The target is a peptidase inhibitor from Streptomyces, possibly just one domain of that protein. Its site is a stretch of strand with flanking loops, offering hydrophobic side chains, exposed backbone and an arginine to the binder, a 116-residue nanobody.

Target sequence: MRRRSLGVLAAAGALAASVGVSAPASADVSHPTCPRGAFCAYSATFEGGRLLLATQANWSGTLTNVQSTFNNGYPDPGADHVQLGYTAGGVSYSTCIHYAPGSGQYAHQWNNITIKSVRWRGEC

Starting nanobody: QVQLVESGGGLVQPRGSLRLSCAASGFISRIYLMSWYRQAPGKEREMVSTIDYKTGGGNYSDSVKGRFTISRDNAKNTVYLHMNSLKPEDTAVYYCNAATGRGFPWGQGTQVTVSS

Computed backbone of the complex, before any changes:
Amino acid sequence: MRRRSLGVLAAAGALAASVGVSAPASADVSHPTCPRGAFCAYSATFEGGRLLLATQANWSGTLTNVQSTFNNGYPDPGADHVQLGYTAGGVSYSTCIHYAPGSGQYAHQWNNITIKSVRWRGEC
Amino acid sequence: QVQLVESGGGLVQPRGSLRLSCAASGFISRIYLMSWYRQAPGKEREMVSTIDYKTGGGNYSDSVKGRFTISRDNAKNTVYLHMNSLKPEDTAVYYCNAATGRGFPWGQGTQVTVSS
Repeated sequence: MRRRSLGVLAAAGALAASVGVSAPASADVSHPTCPRGAFCAYSATFEGGRLLLATQANWSGTLTNVQSTFNNGYPDPGADHVQLGYTAGGVSYSTCIHYAPGSGQYAHQWNNITIKSVRWRGEC
Repeated sequence: QVQLVESGGGLVQPRGSLRLSCAASGFISRIYLMSWYRQAPGKEREMVSTIDYKTGGGNYSDSVKGRFTISRDNAKNTVYLHMNSLKPEDTAVYYCNAATGRGFPWGQGTQVTVSS
């Protein structure tokens, strides 16, 4: 059995396997460069390179050279997910991003997108 | 501990200009980004502009692009928002904010009022 952990779930271990001593619901997800409450965009994969944007509010603009994003938003029903508007290869896309450390994917690798909008929303 | 103080707000006529300042003090944390947000009465807060504190590269919301310029003076630990071609819809309290290695401090805000 071979598993390649992605950055978010590097342990590759199931939550059930690691819950013995853990304090799952109370553990704070600390991120060294993305402040709690913010949606963050980076110039390299795995939240590397330079921090290009850290916003706690809605934003519409043009942010080029984005390689990864992280949603460190507070759990707040109605306002904790991000609807991300972006372009890749000249085509417009929209996707919903869950907050950390929720059950959905909150860290993404993007392979050089342009972010056009960040809109805080409820459940995807 | 980083403290931020905004200044430079005031009353201005349409198509006028203002320069806001955000001075950072009292810290050992590294600043990665400095950002300006604004909030008009009865509106949600919005991000206006941000600057990479090391490179000086800025980005802008669509609502201000081409009219506002963000810049920094590293010797004074101060970021500026140069606001030109001001419109009544730019009326708001402007807040600066810093993304640091040790927190996400906010200033107290400065009022900008553009007469209609």

Residues are numbered sequentially along each chain, not by an antibody scheme. The structures and effects described here are computed predictions, plausible but untested by experiment.

At the outset, nanobody L33 in CDR1 lies across target residues L51 to A54, while F104 in CDR3 rests against target P35, A38, A54 and Q56. Framework residues Y37, M47 and D62 hydrogen-bond to the target backbone, and D52 in CDR2 forms a salt bridge with target R50. Each step mutates the template, meaning the best nanobody so far, and is judged against it.

The first step, T50Y with T55E in CDR2, is a large predicted loss. Nanobody T50 only grazes target L52 and L53, and nanobody T55 leans on target R50; the mutant cannot be placed with confidence. An acid near an arginine looks reasonable, so I suspect the tyrosine is too bulky, though the pair cannot be separated. The starting design remains the template.

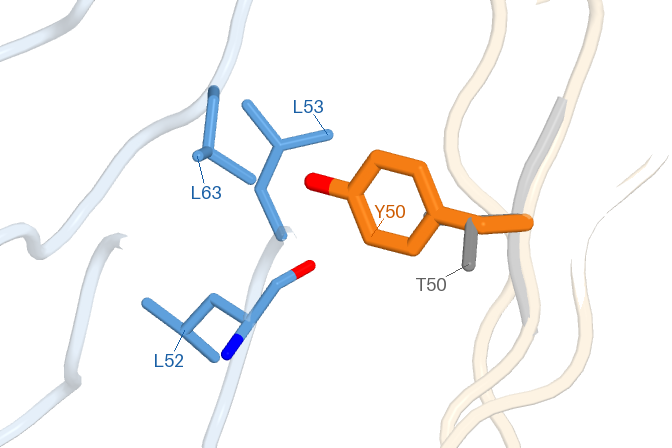
T50Y is overlaid on the template's pose near target L52, L53 and L63, with the old side chain gray, the new one orange and target residues blue. Throughout, dashed lines are the polar contacts of just the one model drawn; some don't hold up in repeat predictions, and the text doesn't count them.

With Y32L in CDR1 and K54E in CDR2, the nanobody is more likely to bind, by the model. The leucine keeps the tyrosine's contact with target T33 and also reaches the hydrophobic target L51. The glutamate lies against target R50, as the lysine did, but adds a salt bridge. Elsewhere, framework E44 gains a hydrogen bond to target N58. Both mutations make chemical sense, although their shares are unknown, and both enter the template.

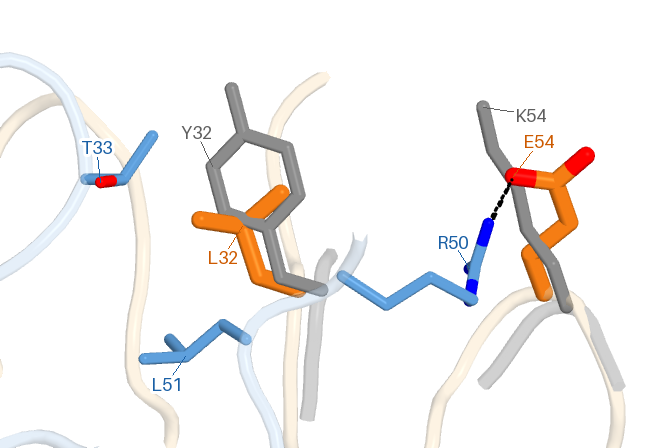
Y32L and K54E are shown with target T33, R50 and L51.

L33R in CDR1 with G101N in CDR3 makes binding much less likely in the model. Nanobody L33 sits on target L51, L53 and A54, whereas G101 just brushes target H31 and P32. No reliable pose emerges for the mutant. A long, charged side chain on that nonpolar patch is the likelier problem, and the pair is dropped.

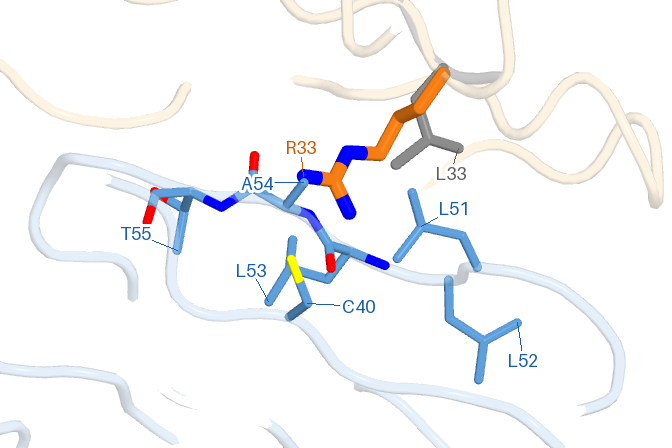
L33R is overlaid on the template's pose, among target C40 and L51 through T55.

T55Q in CDR2 with G103W in CDR3 leaves the prediction about level. The glutamine retains the threonine's contact with target R50 and adds a hydrogen bond, but nanobody E54 stops packing against that arginine, so this may be an even trade. The tryptophan, for all its size, skims target P35 just as the glycine did. The template stays.

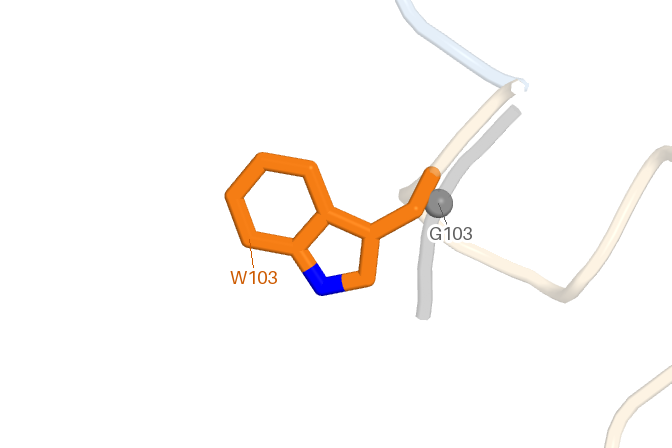
G103W is shown with the template laid onto the new pose, and no target residue is near enough to draw.

Next come L32T in CDR1 and F104V in CDR3, for a steep predicted loss. The leucine was touching target T33 and L51, and the phenylalanine spanned target P35, A38, A54 and Q56. Both replacements are short and branched, and the model cannot settle on a complex. Presumably too much hydrophobic contact has gone, at one position or both. Neither is kept.

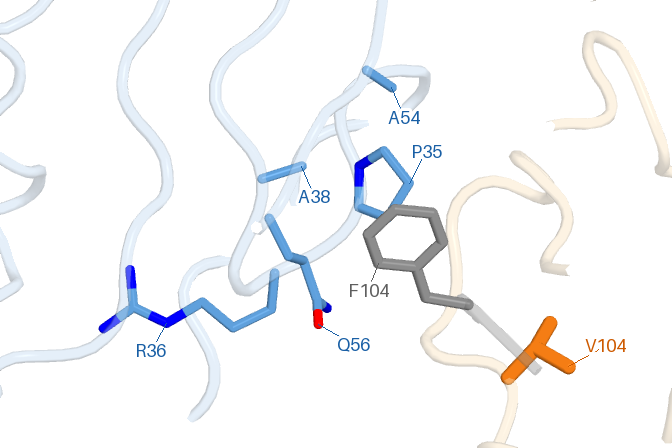
F104V is overlaid on the template's pose beside target P35, R36, A38, A54 and Q56.

A99M and F104Y, both in CDR3, leave the nanobody far less likely to bind, by the model. The methionine extends the alanine's contact with target P35 to T33 and L51, while nanobody L32 loses its hold on target L51. The tyrosine keeps target P35 and Q56 and hydrogen-bonds to the backbone of target A54, but gives up packing against A38 and A54. The new contacts seem to displace better ones, and the template is unchanged.

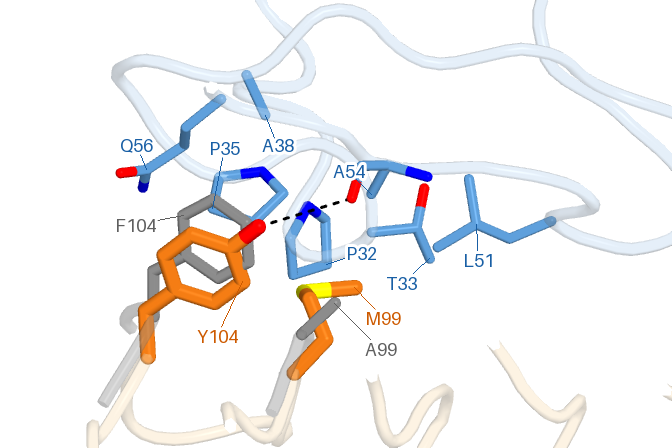
F104Y and A99M are shown with target P32, T33, P35, A38, L51, A54 and Q56.

E54K with G57S, both in CDR2, makes no real difference to predicted binding. The restored lysine loses the salt bridge and hardly reaches target R50, and neither glycine nor serine at 57 makes lasting contact. This suggests the bridge is dispensable, and that L32 may account for more of the earlier gain. The template keeps E54 and G57.

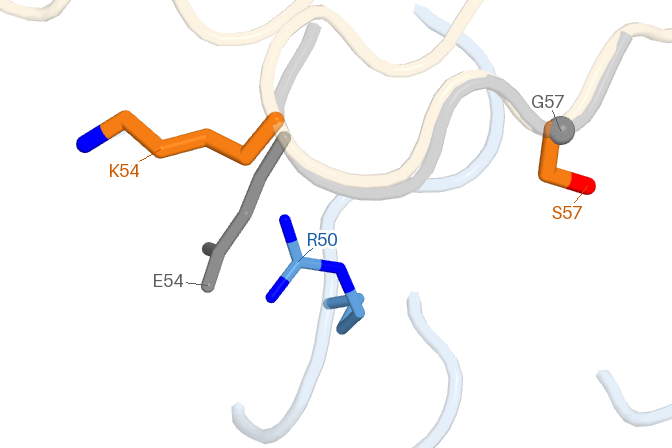
E54K and G57S are shown near target R50, with the template laid onto the new pose.

L33F in CDR1 with F104W in CDR3 brings a heavy predicted loss. The leucine on the target strand and the phenylalanine between that strand and target P35 both grow larger, and the resulting pose is too uncertain to read. Since both remain hydrophobic, I infer that shape matters at one or both sites. The pair is set aside.

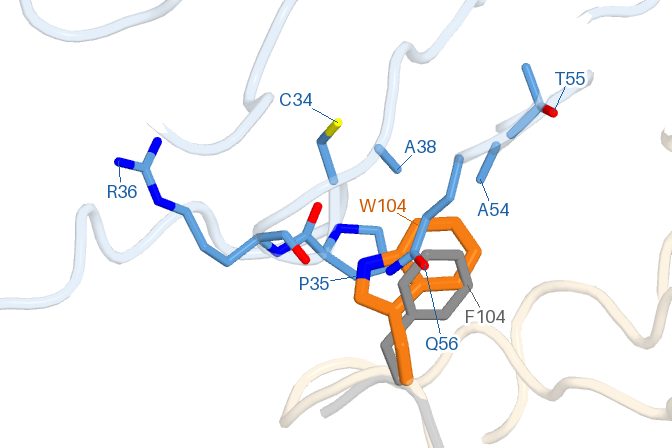
F104W is overlaid on the template's pose amid target C34, P35, R36, A38, A54, T55 and Q56.

For R30I and L33Y in CDR1, the model finds binding much less likely. Nanobody R30 has no persistent target contact to lose, while L33 covers target L51, L53 and A54. The mutant has no dependable placement. A ring with a polar tip probably suits the leucine's patch poorly, although an effect of I30 on the loop is possible. The template stands.

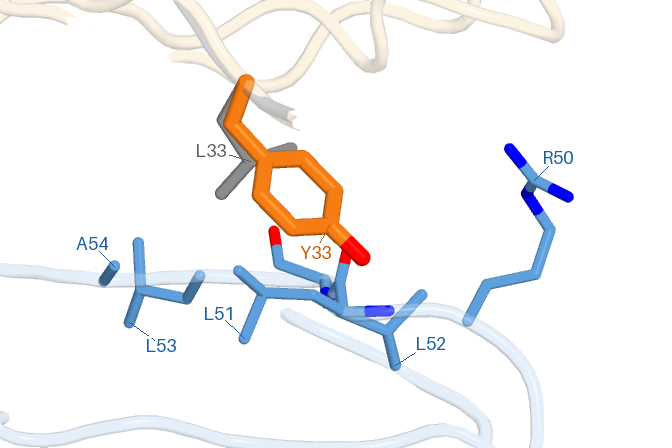
L33Y is overlaid on the template's pose along target R50 through A54.

The CDR3 pair G103D and F104T is a large predicted loss. The aspartate lacks even the glycine's faint contact with target P35. The threonine holds on to that proline but no longer meets target A38, A54 or Q56, and the nanobody shifts on the target. The phenylalanine's reach from loop to strand may be what steadies the pose. Neither mutation goes forward.

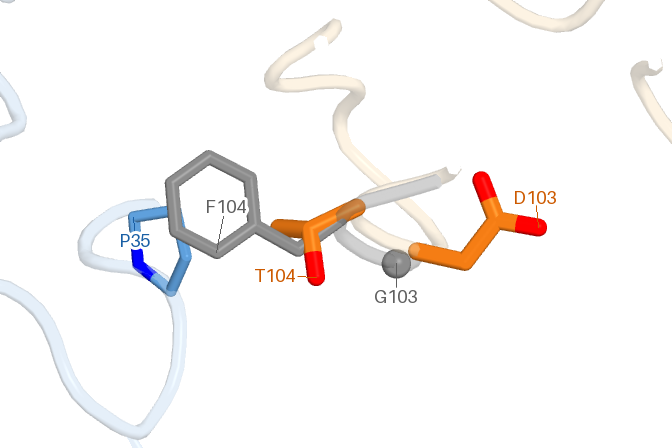
F104T and G103D are shown near target P35, with the template laid onto the new pose.

With L33V in CDR1 and F104N in CDR3, predicted binding falls sharply. Valine shortens the side chain lying on target L51, L53 and A54, and asparagine puts a small amide where a ring met target P35 and A38. The model finds no convincing arrangement, plausibly because both hydrophobic contacts are thinned at once. This pair is discarded.

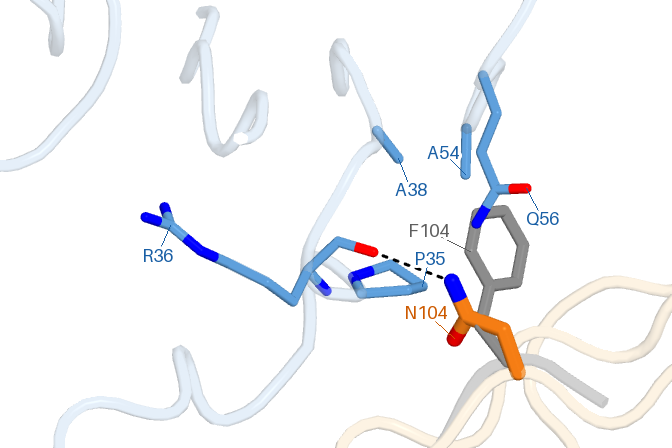
F104N is shown with target P35, R36, A38, A54 and Q56.

L32Y in CDR1 with E54R in CDR2 is much less likely to bind, by the model. The tyrosine touches target T33 and L51, as the leucine does, so the contacts reveal no penalty there. The arginine loses both the packing and the salt bridge with target R50, perhaps through repulsion. Yet lysine was tolerated at 54, so charge alone hardly explains the size of the loss. The template holds.

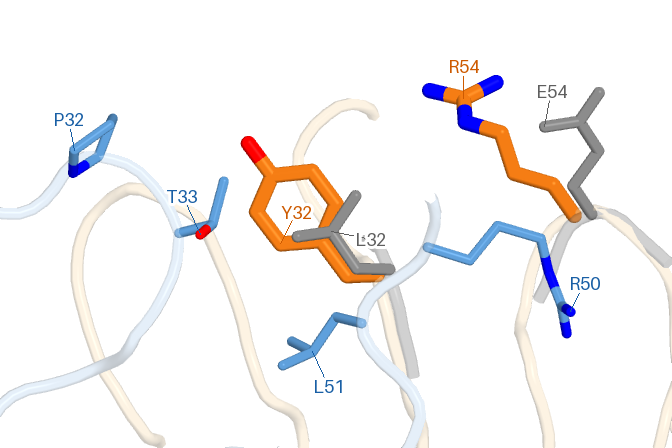
L32Y and E54R are shown with target P32, T33, R50 and L51.

M34I in CDR1 with E54K in CDR2 is essentially neutral in the model. Neither residue at 34 engages the target steadily, and the lysine again exchanges the salt bridge for a glancing contact with target R50. That supports the view that the bridge is optional while L32 is present. The template is retained.

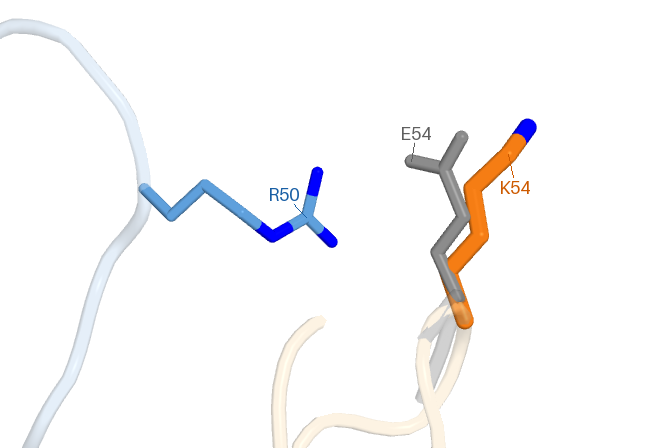
E54K is shown beside target R50.

Mutating CDR1 with L32N and L33N gives a major predicted loss. Together these leucines cover target T33, L51, L53 and A54, and with asparagines in their place no trustworthy pose remains. Asparagine is not much smaller than leucine, but its amide needs hydrogen-bond partners that these mostly nonpolar side chains are unlikely to supply. Both leucines stay.

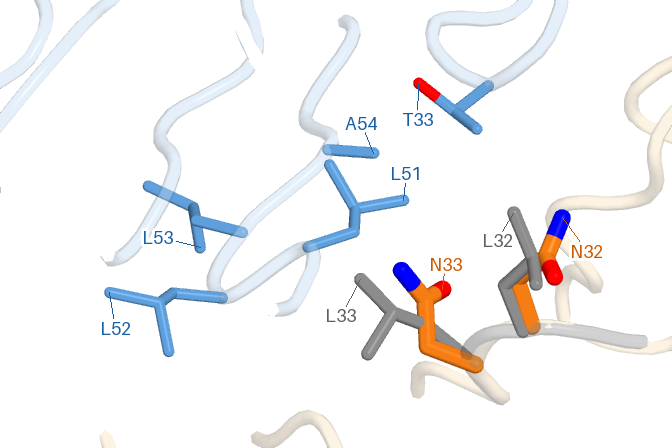
L32N and L33N are overlaid on the template's pose by target T33 and L51 through A54.

N59V in CDR2 with R102K in CDR3 is a predicted gain. The asparagine only brushed target T62 and L63, whereas the valine settles against target W59 and L63, a natural match for a nonpolar side chain. Neither basic residue at 102 makes lasting contact. The valine is therefore the likelier contributor, though it is not tested alone, and both join the template.

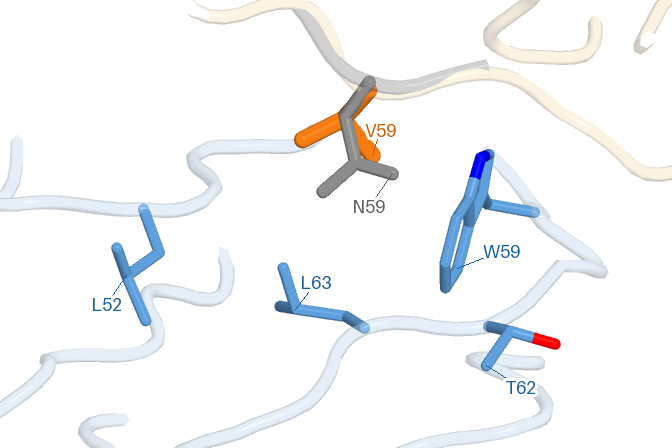
N59V is shown with target L52, W59, T62 and L63.

L33Y in CDR1 with T50A in CDR2 makes the nanobody far less likely to bind, by the model. The leucine lay along target L51 to A54, with nanobody T50 at the edge of target L52 and L53. The mutant adopts a different pose, in which the tyrosine meets target F46 and A107 and hydrogen-bonds to target E47, and the alanine also touches target F46. I read this as further evidence that tyrosine at 33 fits the original site badly. The pair is not adopted.

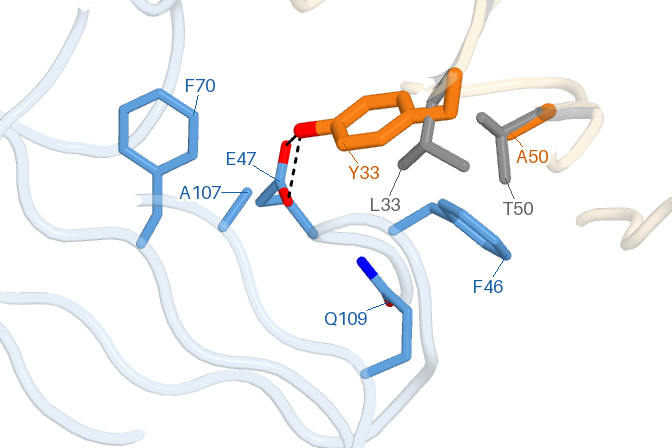
L33Y and T50A are shown with the template laid onto the new pose, near target F46, E47, F70, A107 and Q109.

N97S and G101L in CDR3 make binding more likely in the model. Position 97 has no steady contact before or after, and the leucine only grazes target P32 and T33, where the glycine grazed H31 and P32. These contacts do not explain the gain; an effect on the loop's conformation is one guess. Both mutations are carried into the template.

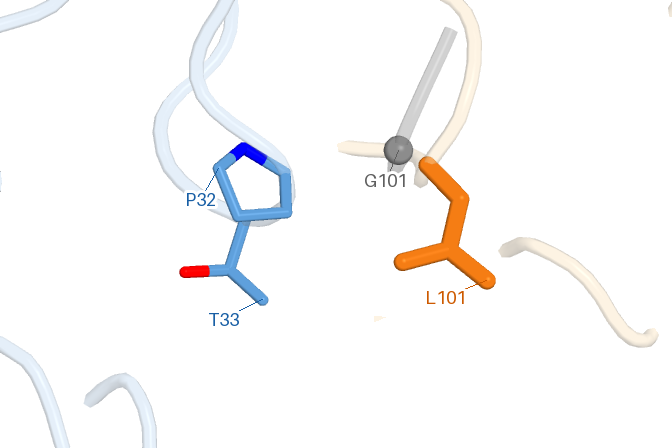
G101L is shown beside target P32 and T33.

E54W in CDR2 with A99M in CDR3 comes out as a large predicted loss. The tryptophan gives up the glutamate's contacts with target R50, and nanobody T55 loses that arginine too. The methionine adds target L51 and A54 to the alanine's contact with P35, yet this is another losing pair containing A99M. Crowding at 99 and a loosened CDR2 could both contribute. The template is left as it is.

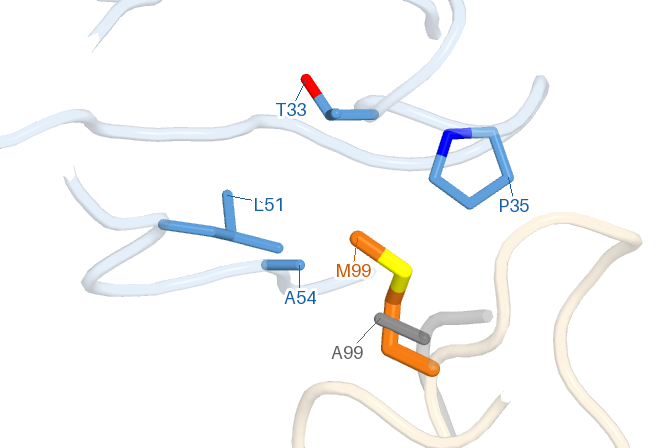
A99M is shown with target T33, P35, L51 and A54.

The best design is thus the template carrying Y32L, K54E, N59V, N97S, G101L and R102K. It is a large predicted gain over the start, with a confidently modelled interface.

Final nanobody: QVQLVESGGGLVQPRGSLRLSCAASGFISRILLMSWYRQAPGKEREMVSTIDYETGGGVYSDSVKGRFTISRDNAKNTVYLHMNSLKPEDTAVYYCSAATLKGFPWGQGTQVTVSS

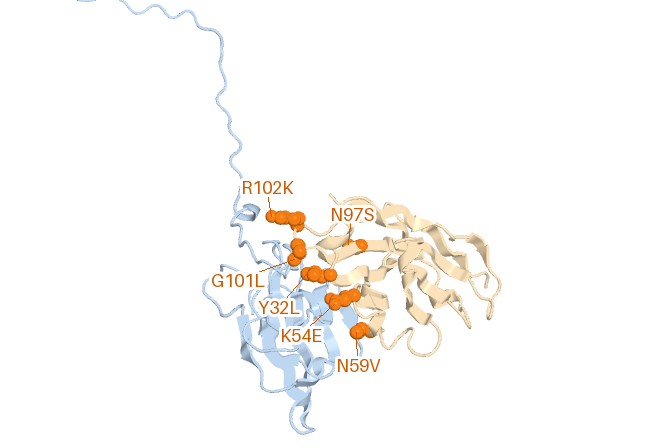
The whole final complex shows the target in pale blue, the nanobody in pale orange and the side chains that differ from the start as orange spheres.

Against this target, the predictions favor closely fitted hydrophobic side chains: leucine at nanobody 33 on target L51, L53 and A54, and phenylalanine at 104 across target P35, A38, A54 and Q56. Every variant altering either is much less likely to bind in the model, though each carries a second mutation. Around that core, they favor leucine at 32 against target T33 and L51, valine at 59 against target W59 and L63, and a small alanine at 99 against target P35.

The framework matters to the modelled interface too. Nanobody Y37, M47 and D62 hydrogen-bond to the target backbone, E44 bonds to target N58, and R45 and W106 rest against target A57 and Q56; none is tested by mutation. Target R50 is met by nanobody D52, E54 and T55, with lysine tolerated at 54 and glutamine at 55. S97, L101 and K102 arrive with predicted gains but have no clear role in contact.

The predictions argue against larger, smaller or more polar residues at nanobody 33 and 104, and against small polar ones at 32. More tentatively, they disfavor tyrosine at 50, methionine at 99, and arginine or tryptophan at 54. Extra contacts alone do not ensure a predicted gain, particularly when existing ones are lost along the way.